Researcher: The target is a LysR-family helix-turn-helix regulatory protein, or possibly one domain of it: MLRRIKYFQAVVRCHSFTEAAAECFVSQSAISQQVRSLEKELGVSLLSRENRHFSLTPAGEYFYTQSLSLTQGLENICKETSKMGLSHA

The starting binder is a nanobody: QVQLVESGGGLVQAGGSLRLSCAASGIKHFLLFMAWYRQDPGKQRALVARISYEGTAKYDDSVKGRFTISRDNAKNTVHLQMNSLKPEDTAVYYCNAYEPVEGRDYWGQGTQVTVSS

A model of the two together, with the target as the first chain:
Amino acid sequence: MLRRIKYFQAVVRCHSFTEAAAECFVSQSAISQQVRSLEKELGVSLLSRENRHFSLTPAGEYFYTQSLSLTQGLENICKETSKMGLSHA
Amino acid sequence: QVQLVESGGGLVQAGGSLRLSCAASGIKHFLLFMAWYRQDPGKQRALVARISYEGTAKYDDSVKGRFTISRDNAKNTVHLQMNSLKPEDTAVYYCNAYEPVEGRDYWGQGTQVTVSS
């Protein structure tokens, strides 16, 4: 779940599957598949893929804007927890 | 009705500083990118700086180290701090915003920046 959410956020941030894939060090097909898998799990499309480009659905806007601080917060917790291991090693 | 209103332009001597501001109103969907473009006489608009909703900024090489873009998502404002201004920075500066739900670009009316030698 978390990895797929971060891939979706990268696609939105870059406004490009290709650039998001480069940023995440994966293939364009892999990041596209992971975003579709996230949409399937949520039961709703986050992106509208019309013609040769995409936009955000209302669900996509909600999910992106509401998930940013949560994923950043979780990453910070992981970093701080790891620092405790170095201090107690 | 989305409106972008620029302010902060004017006349300044070379080596001086200006701070451009742009406020977006009538926003229905979040603004993924906010940006500043400039247009030299007889040329097309060129990107000066862009900042994403998450705060990631990109700059044209000619302004790196001299200009700083920032945004406030709560106020839907974007700023361009322009330091060490040069006569070649003289242009009309346009605020731009892109929202990704309807795929719309919005433009301000432009603000004149003039740098005298």

How does it sit?

Modeller: Every structure and outcome here is computed, not measured, and numbering runs sequentially along each chain. In CDR1, His29 and Phe30 meet target Glu61, while Leu32 and Phe33 flank target His15. In CDR2, Tyr53 and Glu54 lie along the target helix bearing Tyr64 and Leu68. CDR3 reaches target His15 through Tyr98, Leu56 through Pro100 and Glu61 through Val101.

Researcher: How does the p.Phe30Ile mutant compare with the starting design?

Modeller: It is predicted to outperform it, and becomes the incumbent. Isoleucine keeps the backbone hydrogen bond to target Glu61 and still touches Tyr64 and Thr65. It gives up target Leu56, which binder Val101 picks up. A compact, branched side chain may fit this helix more comfortably.

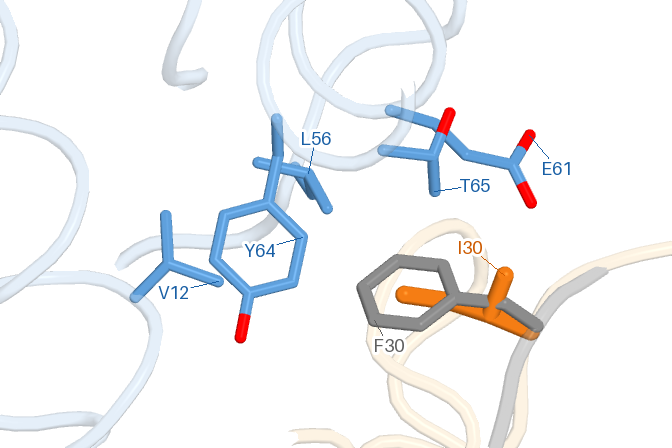
p.Phe30Ile by target Leu56, Glu61, Tyr64 and Thr65, with the old side chain gray, the new orange and target residues blue. Each close-up shows one of several predicted models, with close polar atoms joined by dashes; some don't hold up in repeat predictions, and the text doesn't count them.

Researcher: Would p.Tyr53Asn make binding worse or better?

Modeller: Far worse, in the model. Tyrosine spans target Tyr64, Thr65 and Leu68; asparagine reaches only Tyr64. Binder Glu54 also lies less closely against Tyr64, and Val101 leaves target Leu56. A new hydrogen bond to Tyr64 and a salt bridge from binder Lys58 to target Glu19 apparently cannot compensate.

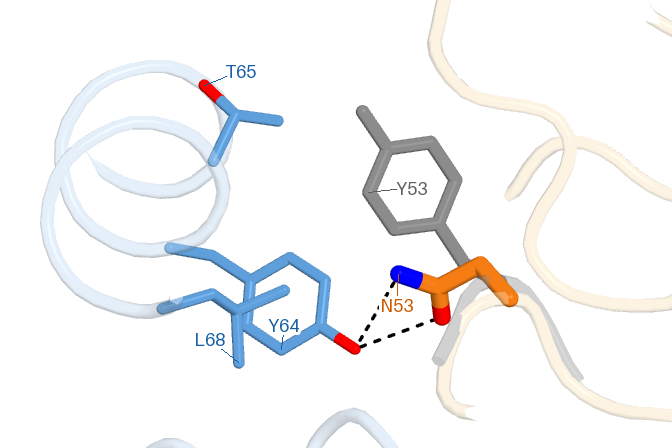
p.Tyr53Asn by target Tyr64, Thr65 and Leu68.

Researcher: Does p.Ser52Asn give the target a stronger partner?

Modeller: Yes, a stronger one is predicted, so the swap stays. Serine has no steady target contact, and the longer asparagine just grazes target Arg13. So faint a touch hardly explains the gain.

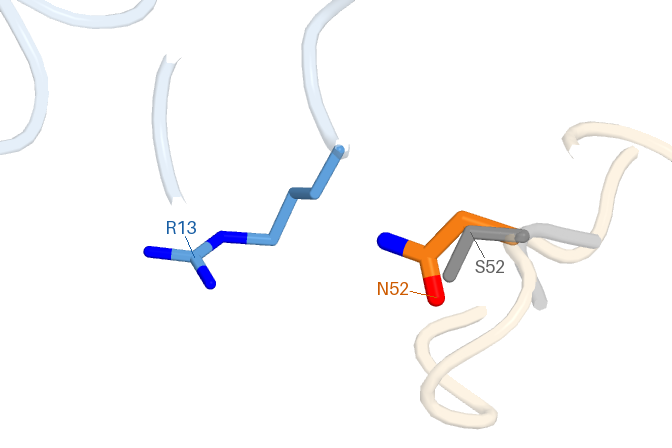
p.Ser52Asn by target Arg13.

Researcher: What does p.Tyr53His do to binding?

Modeller: It greatly weakens predicted binding. Histidine keeps target Tyr64 but loses Thr65 and Leu68, suggesting that a smaller, more polar ring covers too little of the helix.

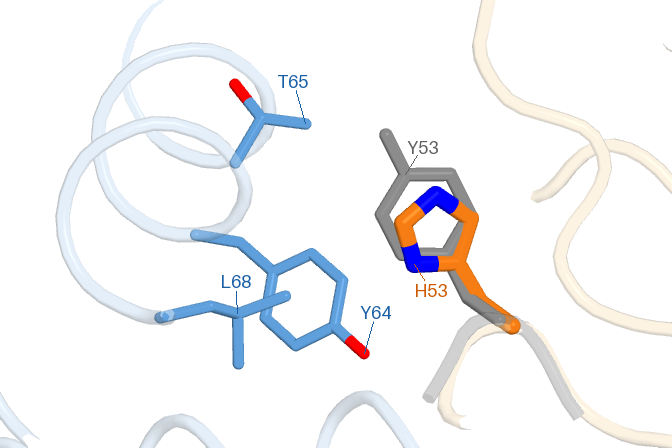
p.Tyr53His by target Tyr64, Thr65 and Leu68.

Researcher: How does p.Tyr98Arg compare with the incumbent?

Modeller: It falls far short in predicted affinity. Tyrosine rests against target His15 and hydrogen-bonds to it. With flexible, charged arginine, the binder has no reliable placement, so any need for a ring is only an inference.

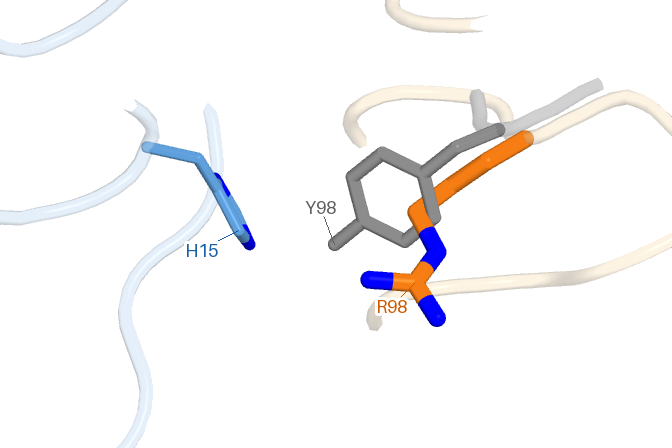
p.Tyr98Arg by target His15.

Researcher: Would p.Leu32Phe with p.Phe33Asn be worse or better?

Modeller: Much worse, computationally. In the incumbent, Leu32 touches target Val12 and His15, and Phe33 touches Arg13 and His15. The mutant's position is uncertain. Added bulk or the lost ring could be responsible, but the swaps cannot be separated.

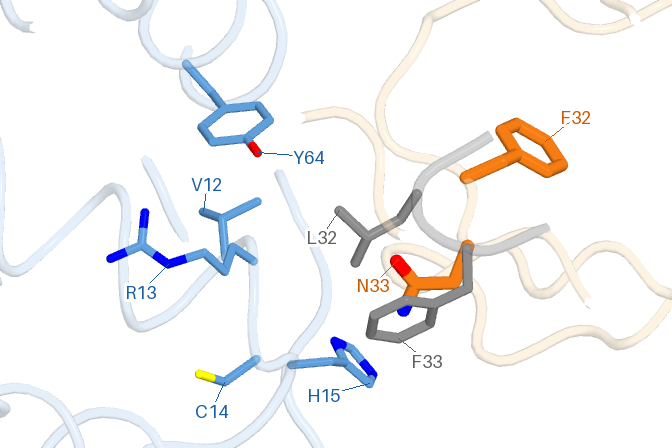
p.Leu32Phe and p.Phe33Asn, overlaid on the earlier pose, by target Val12, Arg13, Cys14 and His15.

Researcher: Does p.Leu32Met make a stronger partner?

Modeller: No, a much weaker one is expected. Methionine keeps target Val12 but trades His15 for Tyr64. Its flexible, unbranched chain may fill the space less snugly.

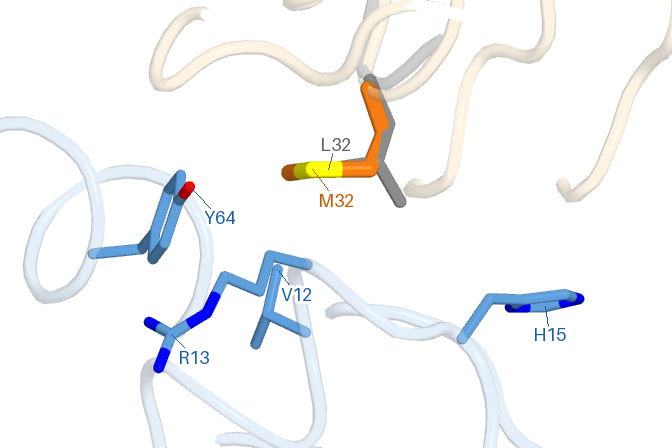
p.Leu32Met by target Val12, His15 and Tyr64.

Researcher: What do p.Leu32Ile and p.Tyr98Trp do together?

Modeller: They strengthen modelled binding, and both enter the incumbent. Ile32 keeps target Val12 and exchanges His15 for Arg13. Trp98 lays a broader ring against His15, without tyrosine's hydrogen bond. Binder Phe33 also gains target Cys14, and Lys58 forms a salt bridge with target Glu19. The fit may be closer, though neither swap can take the credit alone.

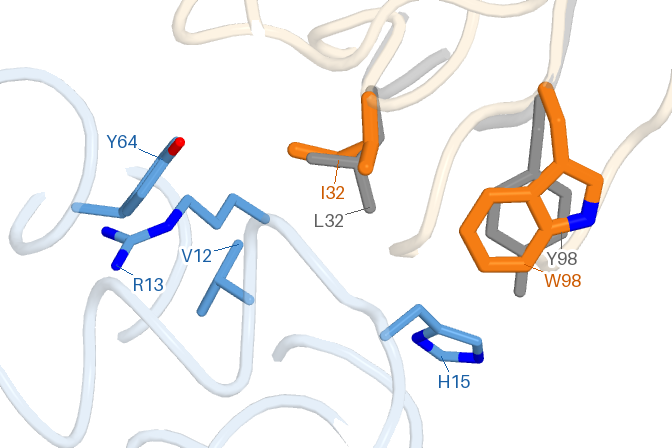
p.Leu32Ile and p.Tyr98Trp by target Val12, Arg13 and His15.

Researcher: How does p.Ile32Tyr compare?

Modeller: It is predicted to fall well behind. Isoleucine nestles against target Val12 and Arg13, whereas the tyrosine mutant finds no dependable orientation. As in the phenylalanine-containing mutant, a ring may be too bulky here.

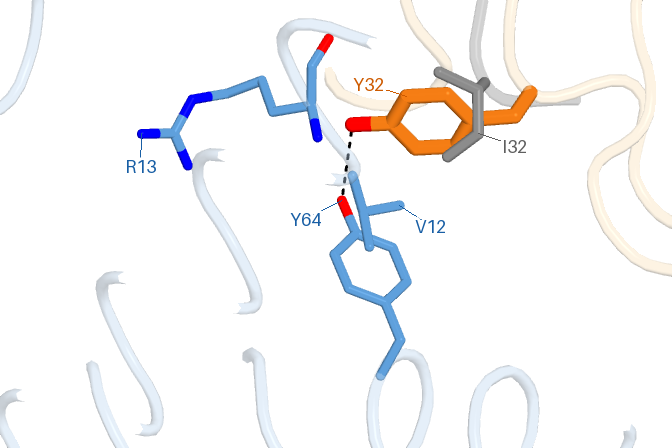
p.Ile32Tyr by target Val12, Arg13 and Tyr64.

Researcher: Is p.Ile30Met worse or better?

Modeller: Considerably worse, by prediction. The backbone hydrogen bond survives, along with contact to target Glu61 and Tyr64, but Thr65 is lost. Methionine is also hydrophobic, so shape and rigidity probably matter.

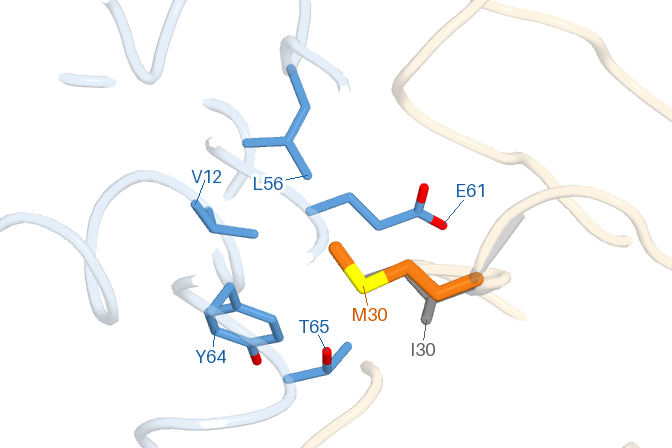
p.Ile30Met by target Glu61, Tyr64 and Thr65.

Researcher: Does the target get a stronger partner from p.Tyr53Met?

Modeller: No, the model gives a far weaker one. Tyr53 now lies against target Tyr64 and Leu68, and with methionine the arrangement becomes unclear. Hydrophobicity alone seems no substitute for the broad ring.

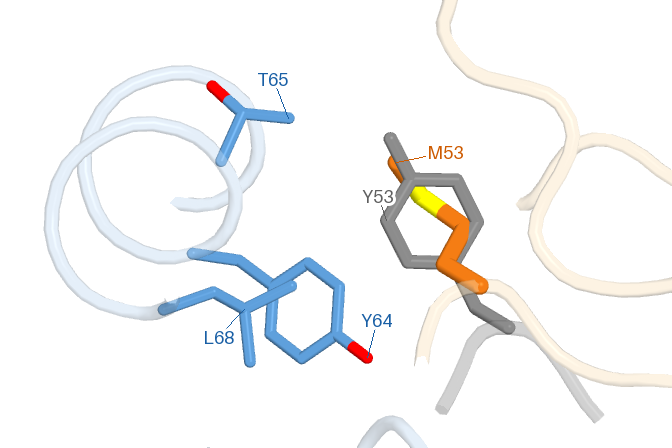
p.Tyr53Met by target Tyr64, Thr65 and Leu68.

Researcher: What does p.Glu54Met do?

Modeller: It sharply weakens computed binding. Glutamate forms a salt bridge with target Arg13, hydrogen-bonds to Tyr64 and touches Leu68. Methionine has similar reach but no carboxylate, which may be why the mutant cannot be placed with confidence.

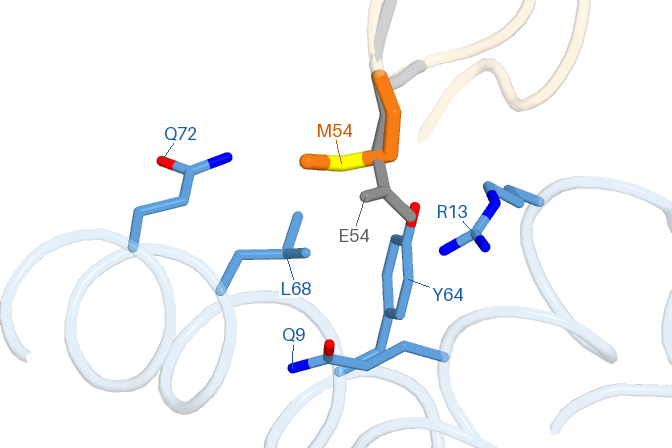
p.Glu54Met, overlaid on the earlier pose, by target Arg13, Tyr64 and Leu68.

Researcher: How does p.Ile30His with p.Glu54Tyr measure up?

Modeller: It trails the incumbent badly in the predictions, with no trustworthy binding geometry. A polar ring replaces isoleucine beside target Glu61, Tyr64 and Thr65, and target Arg13 loses its acidic partner. Either swap could be to blame.

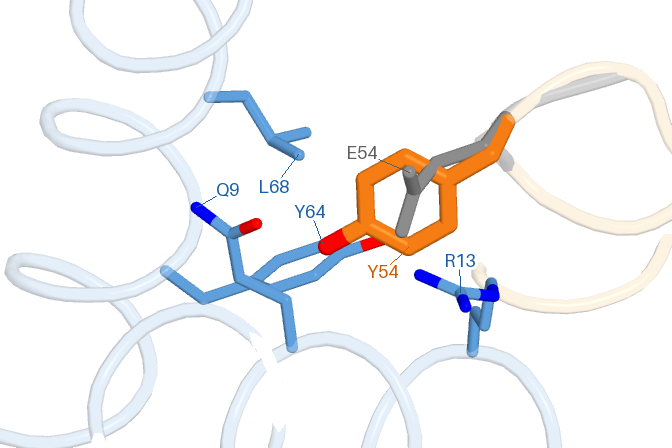
p.Glu54Tyr, overlaid on the earlier pose, by target Arg13, Tyr64 and Leu68.

Researcher: Would p.Val101Phe hurt or help?

Modeller: It is expected to hurt a great deal. Valine touches target Glu61, but phenylalanine meets Pro58 instead, and binder His29 no longer sits snugly against Glu61. The larger side chain seems to disturb this edge of the interface.

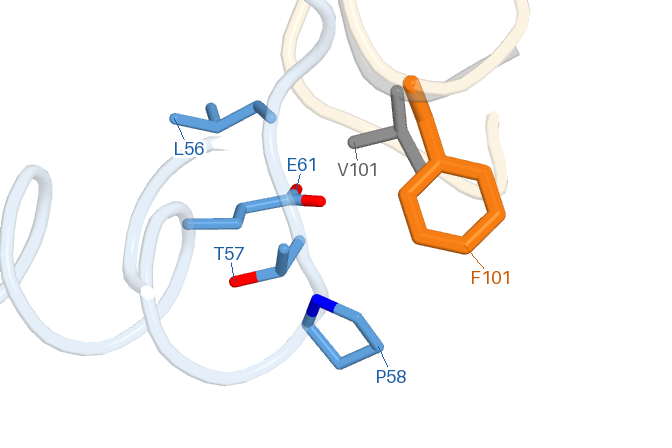
p.Val101Phe by target Pro58 and Glu61.

Researcher: Is p.Tyr53Asp a stronger partner?

Modeller: No, a far weaker one in the model, and its placement is unresolved. A short, charged side chain presumably cannot replace the ring's cover of target Tyr64 and Leu68.

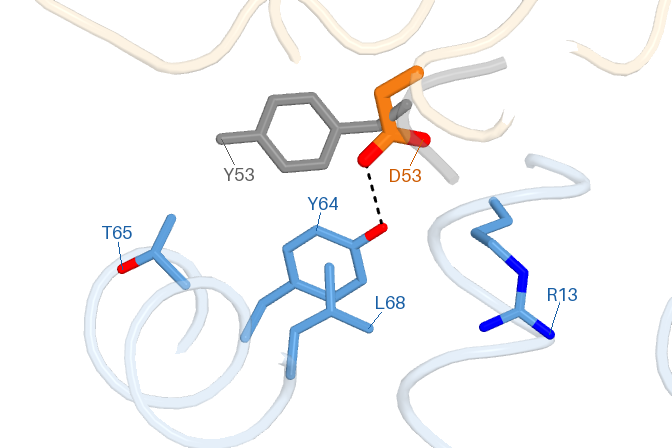
p.Tyr53Asp by target Tyr64, Thr65 and Leu68.

Researcher: What does p.Ile30Phe do to binding?

Modeller: It weakens predicted binding greatly. Isoleucine fits against target Glu61, Tyr64 and Thr65, while restoring phenylalanine leaves no convincing complex. The starting design accommodated this ring, so the intervening swaps may have made it harder to house.

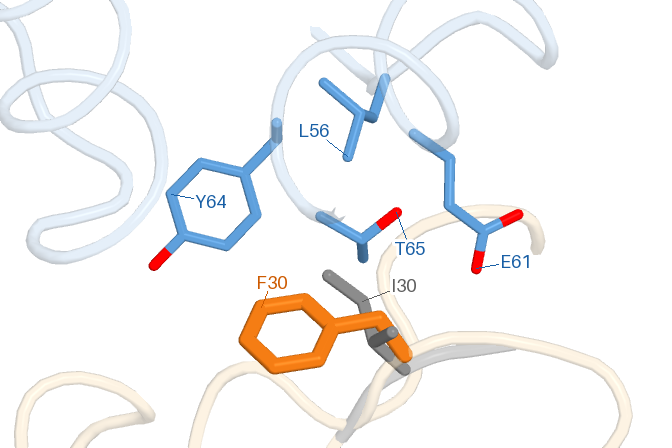
p.Ile30Phe, overlaid on the earlier pose, by target Glu61, Tyr64 and Thr65.

Researcher: How does p.Asn52Pro compare with the incumbent?

Modeller: Its computed affinity falls far short. Asparagine now rests against target Arg13; with proline, the binder's position is in doubt. Proline restricts the backbone and might distort the loop presenting binder Tyr53 and Glu54.

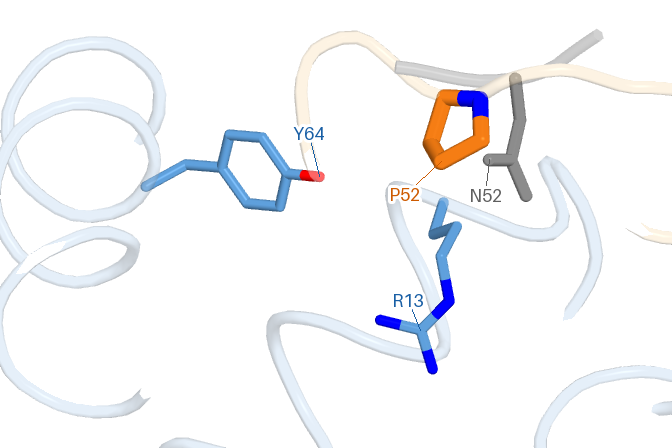
p.Asn52Pro by target Arg13 and Tyr64.

Researcher: Would p.Ile30Phe with p.Phe33Tyr be worse or better?

Modeller: Far worse, the model predicts. Ile30 contacts target Glu61, Tyr64 and Thr65, and Phe33 contacts Cys14 and His15, but the mutant settles nowhere reliably. Phe30 alone already does that, so the effect of tyrosine's added hydroxyl is unknown.

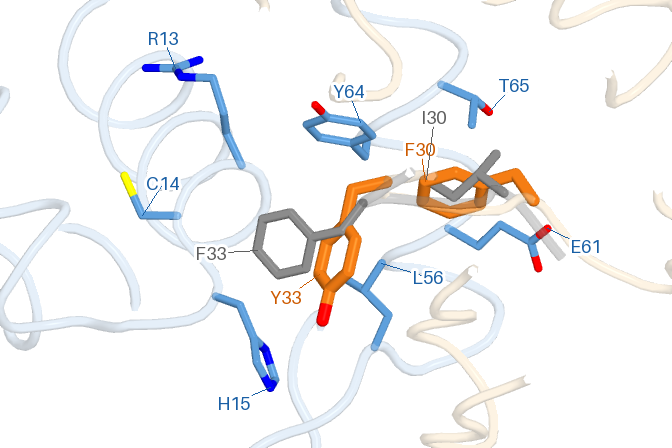
p.Ile30Phe and p.Phe33Tyr by target Cys14, His15, Glu61, Tyr64 and Thr65.

Researcher: Which design comes out best?

Modeller: The one carrying p.Phe30Ile, p.Ser52Asn, p.Leu32Ile and p.Tyr98Trp. It is predicted to bind far better than the starting design, with a confidently modelled interface.

Its sequence is: QVQLVESGGGLVQAGGSLRLSCAASGIKHILIFMAWYRQDPGKQRALVARINYEGTAKYDDSVKGRFTISRDNAKNTVHLQMNSLKPEDTAVYYCNAWEPVEGRDYWGQGTQVTVSS

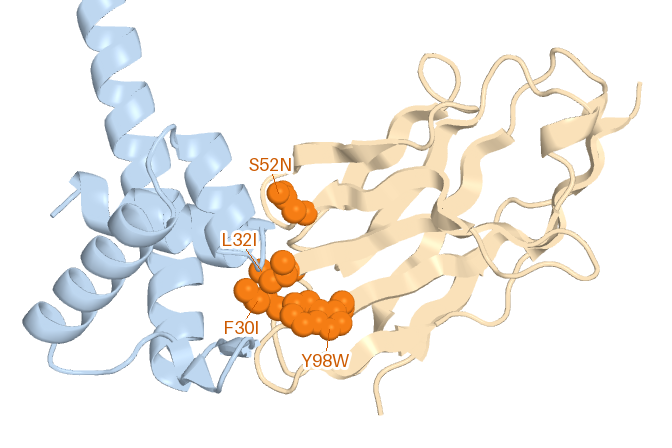
The whole final complex, with the target pale blue, the binder pale orange and side chains differing from the start as orange spheres.

Researcher: What does this target want from a binder?

Modeller: The predictions favor branched hydrophobic side chains at binder positions 30 and 32: isoleucine against target Glu61, Tyr64 and Thr65, and isoleucine against Val12 and Arg13. They favor aromatic rings at 33 and 98 around target His15, though Trp98 appears only alongside Ile32, and no swap isolates position 33. In CDR2, they favor asparagine at 52 beside target Arg13, tyrosine at 53 over Tyr64 and Leu68, and glutamate at 54 pairing with Arg13.

Small Val101 suits the space by target Glu61. Binder His29 hydrogen-bonds to that glutamate, Pro100 makes a backbone hydrogen bond with target Leu56, and Lys58 pairs with target Glu19, although these three are never varied.

The predictions disfavor methionine or rings at 30 and 32, proline at 52, smaller or non-aromatic residues at 53, loss of the acid at 54, arginine at 98 and a bulky ring at 101.